The target is an EF-hand domain-containing protein from Bacillales.

Target sequence: MVINKGGNLSKAYFKAYFSLIRNSRQCTLEEAKEITFVRLFRNDETTRGDISYEHFIEAYKELKE

Starting minibinder: DEEEEESELVIIAEMLQDEEAEIIEILRANGSPELIRSVTSSFKKLVEAFKEDVEALLDDDDAEELIEILEDIADSFKDQATEIIENQ

The predicted pose of the binder on its target:
């Protein structure tokens, strides 16, 4: 049984988180991505599981455009 | 599985409370009313997105309990943001 549904944050969560960080700190998307990775992933892409990391990257890519 | 999921989501909620405190300090130091309102909206949207994740990941009883905590966090942010604007 795959448990990747549990504990996996959505792409919508990460998009909202990026927006909050960019808005509150008046920083770039790249700076927001780094801050998010430090705080939510503790500089380790496996901290929240592969699905959350994939959602984090997808959210970044959507906002980068 | 659900106990692991609930513990993870509680940890993330605690991180959100820490983020709230840090952002409020930023707004106290340098926030214009327009920035404060904009950031408050952004914070509420994040809480709403997280509530949807919680509903998708936890059973009804556990989700409801965590959602109440998340709503309290959003209310606390809004109250502090309002206070900052009123004291300017």

Every structure and binding outcome described here is a computational prediction, not a measurement.

## Round 1

Q: What happens when the starting binder, our baseline, receives E5R/I12T in helix 1 and F43V in helix 2?

A: The modelled interaction stays about the same, so the baseline stands. Binder R5 still lies against target G6, and the smaller V43 still reaches target L20. Binder position 12 trades nonpolar contact with target L9 for a hydrogen bond to target R48, which may offset the loss.

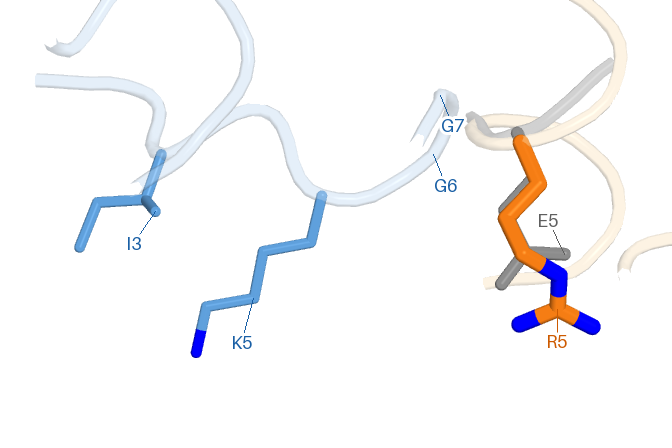
E5R near target I3, K5, G6 and G7, with the old side chain gray, the new one orange and target residues blue. Throughout, dashed lines are the polar contacts of just the one model drawn; only those that persist from model to model count as bonds in the text.

## Round 2

Q: How does E8G/E19T, in helix 1, compare?

A: The calculation has no real preference, and the baseline stays. Binder G8 gives up a salt bridge to target R48. Binder T19 loses those to target R25 and R39, but keeps a hydrogen bond to target Y17 and now packs against it. These salt bridges appear dispensable, or the new packing compensates.

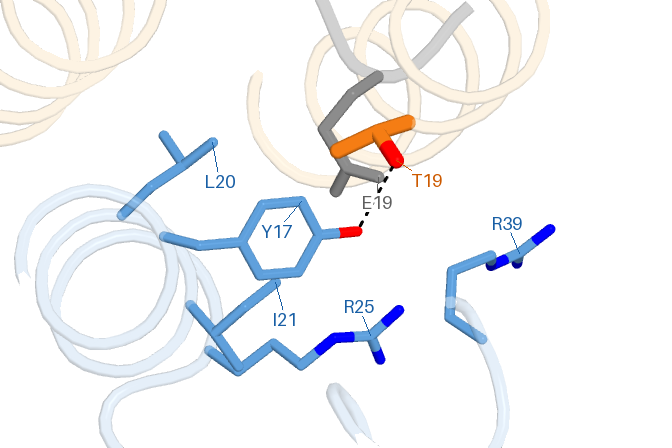
E19T with target Y17, L20, I21, R25 and R39.

## Round 3

Q: What about E19Q in helix 1 with V39K/L57N in helix 2?

A: This is expected to hurt badly and is dropped. No reliable bound arrangement emerges, so the new contacts are unknown. Glutamine removes the charge that paired binder E19 with target R25 and R39. Binder V39, previously against target N23 and S24, becomes charged, while L57, against target K5 and G6, becomes polar. Since position 19 has already tolerated losing its charge, the helix 2 replacements are plausible suspects.

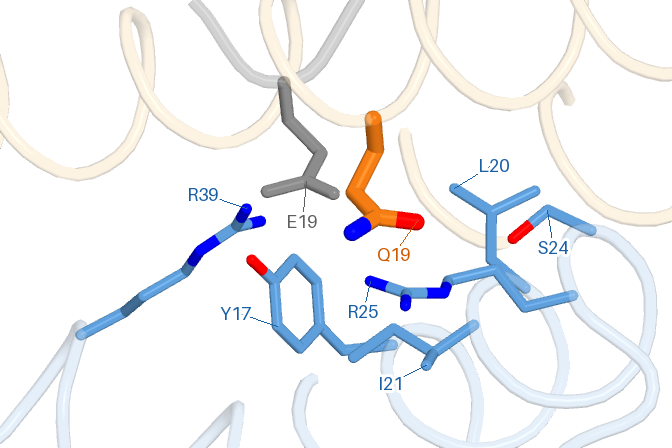
E19Q with target Y17, L20, I21, S24, R25 and R39.

## Round 4

Q: What comes of E4K/L57I, in helices 1 and 2 respectively?

A: Predicted binding hardly moves, leaving the baseline in place. Binder position 4 makes no lasting target contact with either charge. Binder position 57 stays hydrophobic and shifts along a target loop, from K5 and G6 to G7 and N8.

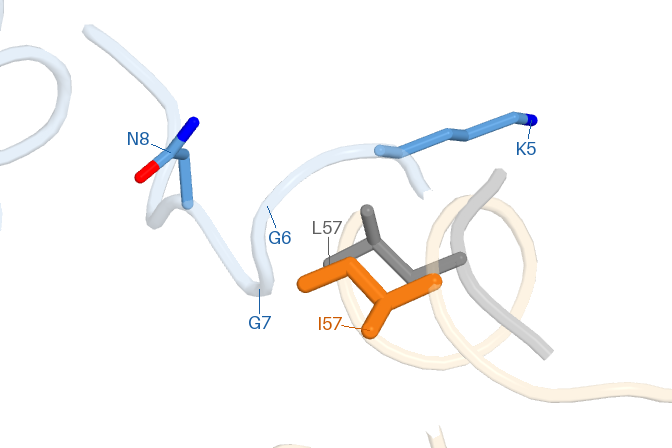
L57I beside target K5, G6, G7 and N8.

## Round 5

Q: How does the binder fare with S7A/L9Y in helix 1 and S38I in helix 2?

A: The modelled interaction gets stronger, and all three enter the baseline. Binder L9 had no steady contact, whereas the longer Y9 packs against target L9 and hydrogen-bonds to the backbone of target N8. Binder position 38 exchanges hydrogen bonds to target N23 for packing against it. Position 7 stays off the interface, though alanine generally suits helices. Tyrosine's reach is a plausible explanation, but no replacement is tested alone.

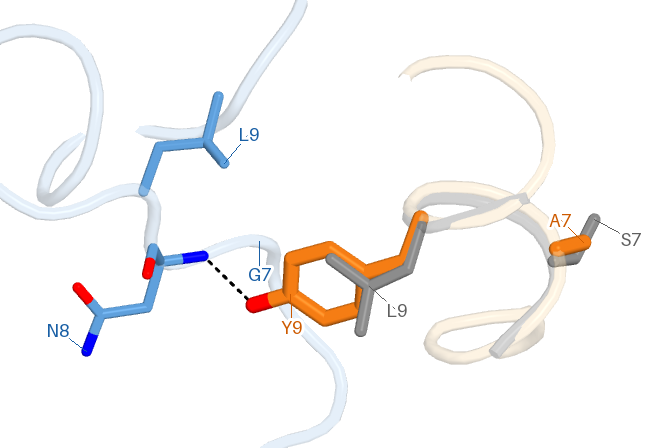
L9Y and S7A near target G7, N8 and L9.

## Round 6

Q: What follows from E5D in helix 1 plus L35K/L46F in helix 2?

A: The set is disfavored by the calculation and discarded. Binder position 5 remains marginal. Binder position 35, which only grazed the target, now hydrogen-bonds to the backbone of target S24. Binder F46 keeps leucine's contacts with target Y13, A16 and Y17 and adds L20, but binder F50 loses target L9. The larger ring may disturb neighboring packing.

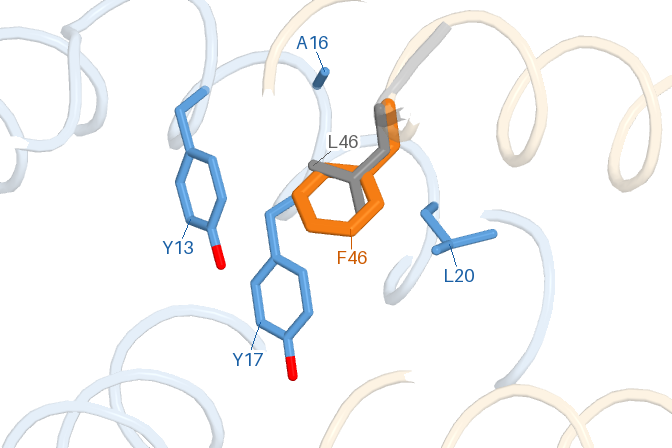
L46F among target Y13, A16, Y17 and L20.

## Round 7

Q: Does E22D/I36V, shortening a side chain in each helix, matter?

A: It is expected neither to help nor to hurt, so the baseline holds. Binder E22 forms salt bridges with target R25 and R39. The shorter aspartate keeps only R39, which seems sufficient here. Binder position 36 has no lasting target contact either way.

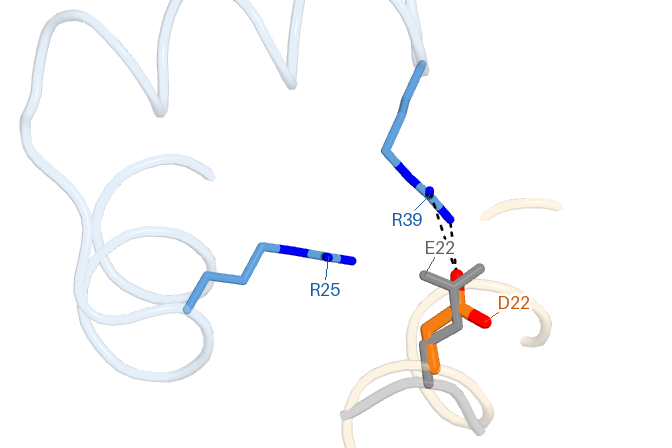
E22D with target R25 and R39.

## Round 8

Q: What does A49V/F50Y do in helix 2?

A: The modelled interaction weakens, and the pair is left behind. Binder V49 adds target Y13 to alanine's contact with A12, while Y50, like phenylalanine, meets target L9 and Y13. However, binder Y9 and D53 both lose target L9, and Y9 loses its backbone hydrogen bond. The added bulk may push the neighbors apart.

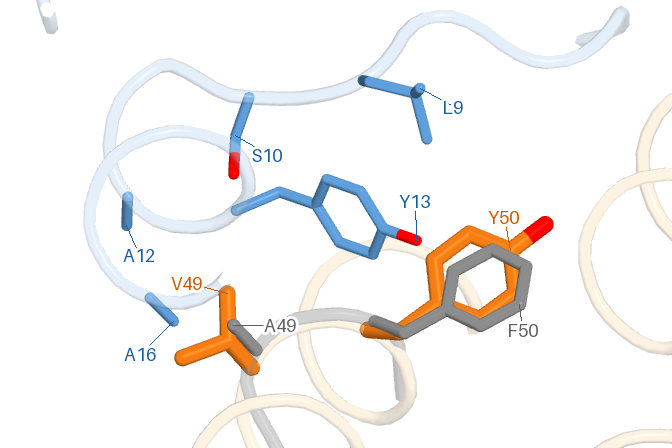
A49V and F50Y with target L9, S10, A12, Y13 and A16.

## Round 9

Q: And if F50Y is paired with Y9M in helix 1?

A: This is expected to hurt, so the baseline remains. Binder M9 cannot supply tyrosine's hydroxyl and keeps neither target N8 nor L9. Binder Y50 retains target L9 and Y13, but D53 again loses its packing on target L9. The hydroxyl at position 50 may fit poorly, although the losses at position 9 could also explain the result.

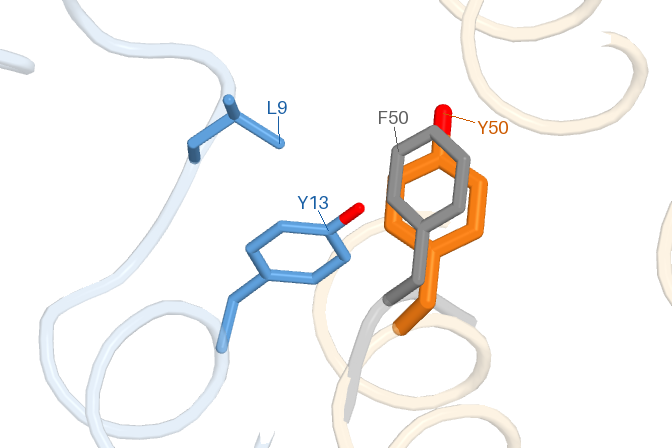
F50Y beside target L9 and Y13.

## Round 10

Q: What is the effect of I12A/I26V in helix 1?

A: The calculation strongly disfavors it, and it is dropped. Binder I12 packed against target L9 and R48, but alanine only grazes Y13 and R48. Binder I26 lay against target R25, whereas valine just brushes S24. Shortening both side chains probably removes useful packing at two separate sites.

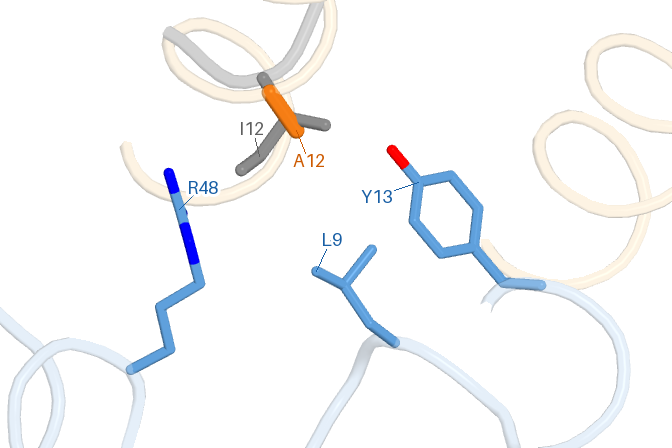
I12A with target L9, Y13 and R48.

## Round 11

Q: How does I12Q in helix 1 work with F43L in helix 2?

A: Predicted binding gets weaker, and neither is kept. Binder Q12 holds on to target L9 but loses R48, while L43 preserves the contact with target L20. Valine at 43 and polar threonine at 12 were tolerated together earlier, with threonine bonding to R48. Losing that arginine may therefore matter more than polarity itself.

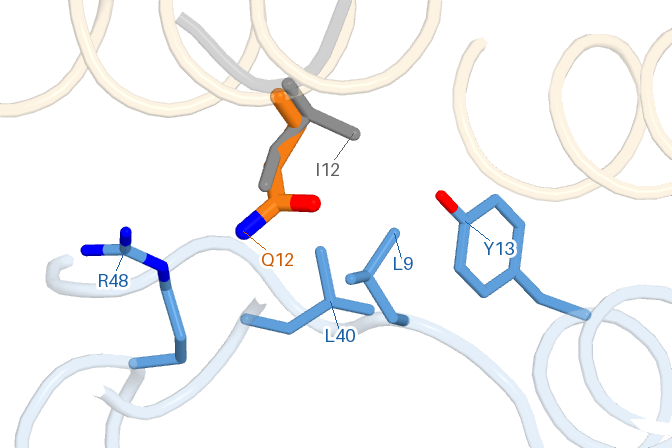
I12Q near target L9, Y13, L40 and R48.

## Round 12

Q: What does A49L/L57F bring to helix 2?

A: It is expected to hurt and is set aside. Binder F57 meets target N8 just as leucine does in the baseline. Binder L49 reaches beyond target A12 to Y13, while binder Y9 and D53 lose target L9. This echoes round 8 and suggests limited room at position 49.

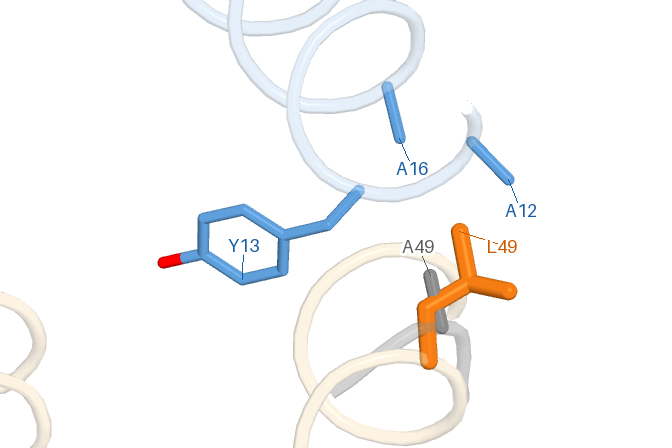
A49L facing target A12, Y13 and A16.

## Round 13

Q: Where does I11R/I26L, in helix 1, lead?

A: The modelled interaction gets weaker, so the baseline is retained. Binder I11 only skimmed target R48, and arginine now puts a positive charge beside it, probably causing repulsion. Binder L26 still packs against target R25, but binder E19 loses its salt bridge there, and Y9 loses target L9.

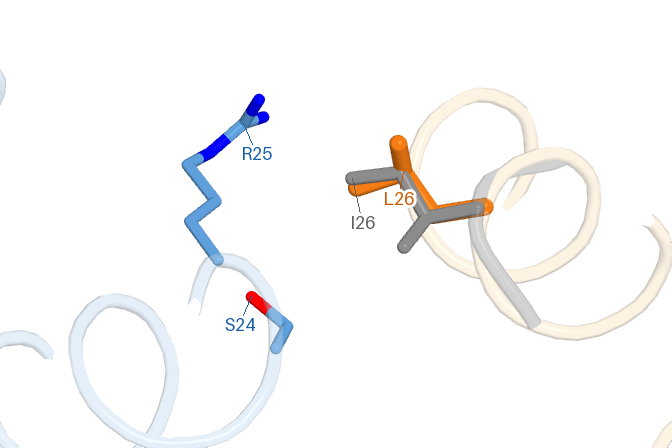
I26L beside target S24 and R25.

## Round 14

Q: What happens with M15L/E19T in helix 1?

A: The pair is favored by the calculation and joins the baseline. Binder M15 only brushed target R39, L40, R42 and R48, whereas leucine settles against the hydrophobic L40. Binder T19 again exchanges salt bridges for packing on target Y17, keeping the hydrogen bond. The gain comes despite binder Y9 losing target L9. E19T made little difference alongside E8G, so either leucine contributes here or glycine masked a benefit there.

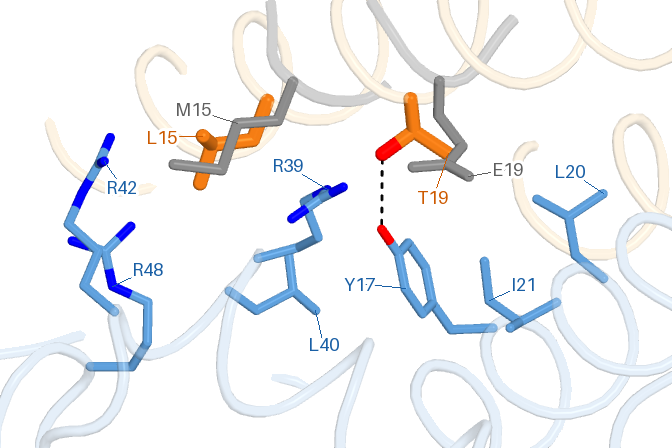
E19T and M15L with target Y17, L20, I21, R39, L40, R42 and R48.

## Round 15

Q: How about I23M in helix 1 with S42P in helix 2?

A: These are expected to hurt and are not adopted. Binder M23 keeps isoleucine's contacts with target L20 and S24. Binder P42 retains target L20 and adds S19, but loses serine's hydrogen bond to N23. Proline also lacks the backbone NH that supports a helix. Distortion might explain why binder L15, I26 and V39 lose target L40, R25 and N23, respectively.

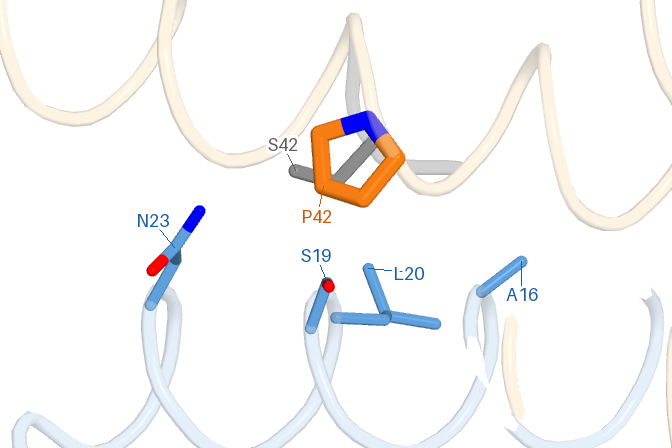
S42P with target A16, S19, L20 and N23.

## Round 16

Q: What results from E8K/I12V in helix 1 and A49V in helix 2?

A: The modelled interaction becomes much weaker, and the baseline stands. Binder K8 loses the salt bridge to target R48 and lies along target K5, G6 and G7. Binder V12 keeps target L9 and gains I3, but loses Y13 and R48. Binder V49 again adds target Y13. Since glycine was tolerated at position 8, the trouble may be charge reversal, the additional loss of R48 packing, or crowding at 49.

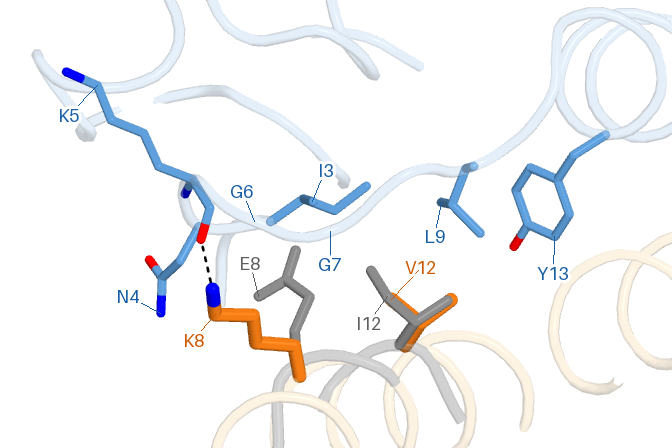
E8K and I12V with target I3, N4, K5, G6, G7, L9 and Y13.

## Round 17

Q: What does Q17R in helix 1 do with F50L in helix 2?

A: Predicted binding is essentially unchanged, and so is the baseline. Binder position 17 remains off the interface. Binder L50 loses target L9 but keeps Y13, which binder A49 now touches and I12 leaves. An aromatic ring appears optional at position 50.

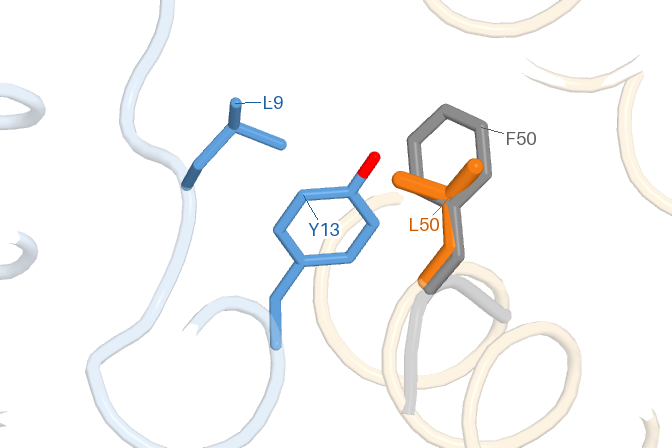
F50L beside target L9 and Y13.

## The overall best design

The best design comes from round 14 and carries S7A/L9Y/M15L/E19T/S38I. Its interface is confidently modelled, and its predicted binding is much stronger than that of the starting binder.

Final sequence: DEEEEEAEYVIIAELLQDTEAEIIEILRANGSPELIRIVTSSFKKLVEAFKEDVEALLDDDDAEELIEILEDIADSFKDQATEIIENQ

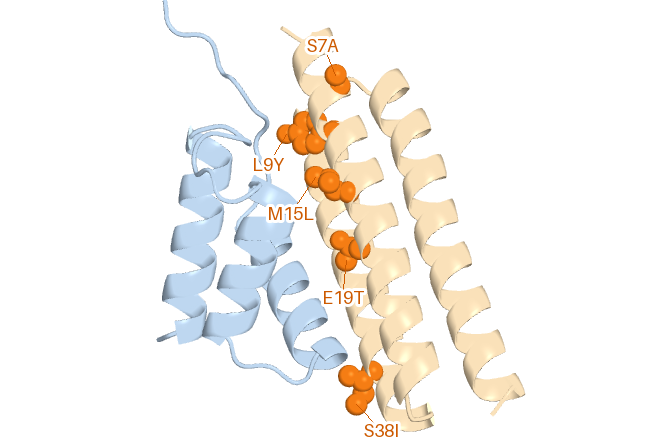
The final complex, with the target pale blue, the binder pale orange and side chains that differ from the start as orange spheres.

## What this target wants

The predictions favor a largely hydrophobic binder face, with I12 against target L9, Y13 and R48, L15 against L40, I23 and F43 against L20, and L46 against Y13, A16 and Y17. Binder I26 meets target R25, while I38 and V39 meet N23. Binder position 49 seems best kept small, and position 50 accepts phenylalanine or leucine.

The favored design also places polar groups where they have partners. Binder Y9 hydrogen-bonds to the backbone of target N8, T19 to Y17, S42 to N23 and D53 to S10. Binder E8 pairs with target R48, and E22 with R25 and R39, although individual salt bridges can be spared.

The calculations argue against positive charge near target R48, losing the binder's position 12 contact with that arginine, proline at 42, extra bulk at 46, 49 or 50, and lysine at 39 together with asparagine at 57. Because replacements always come in groups, these preferences for individual positions remain inferences.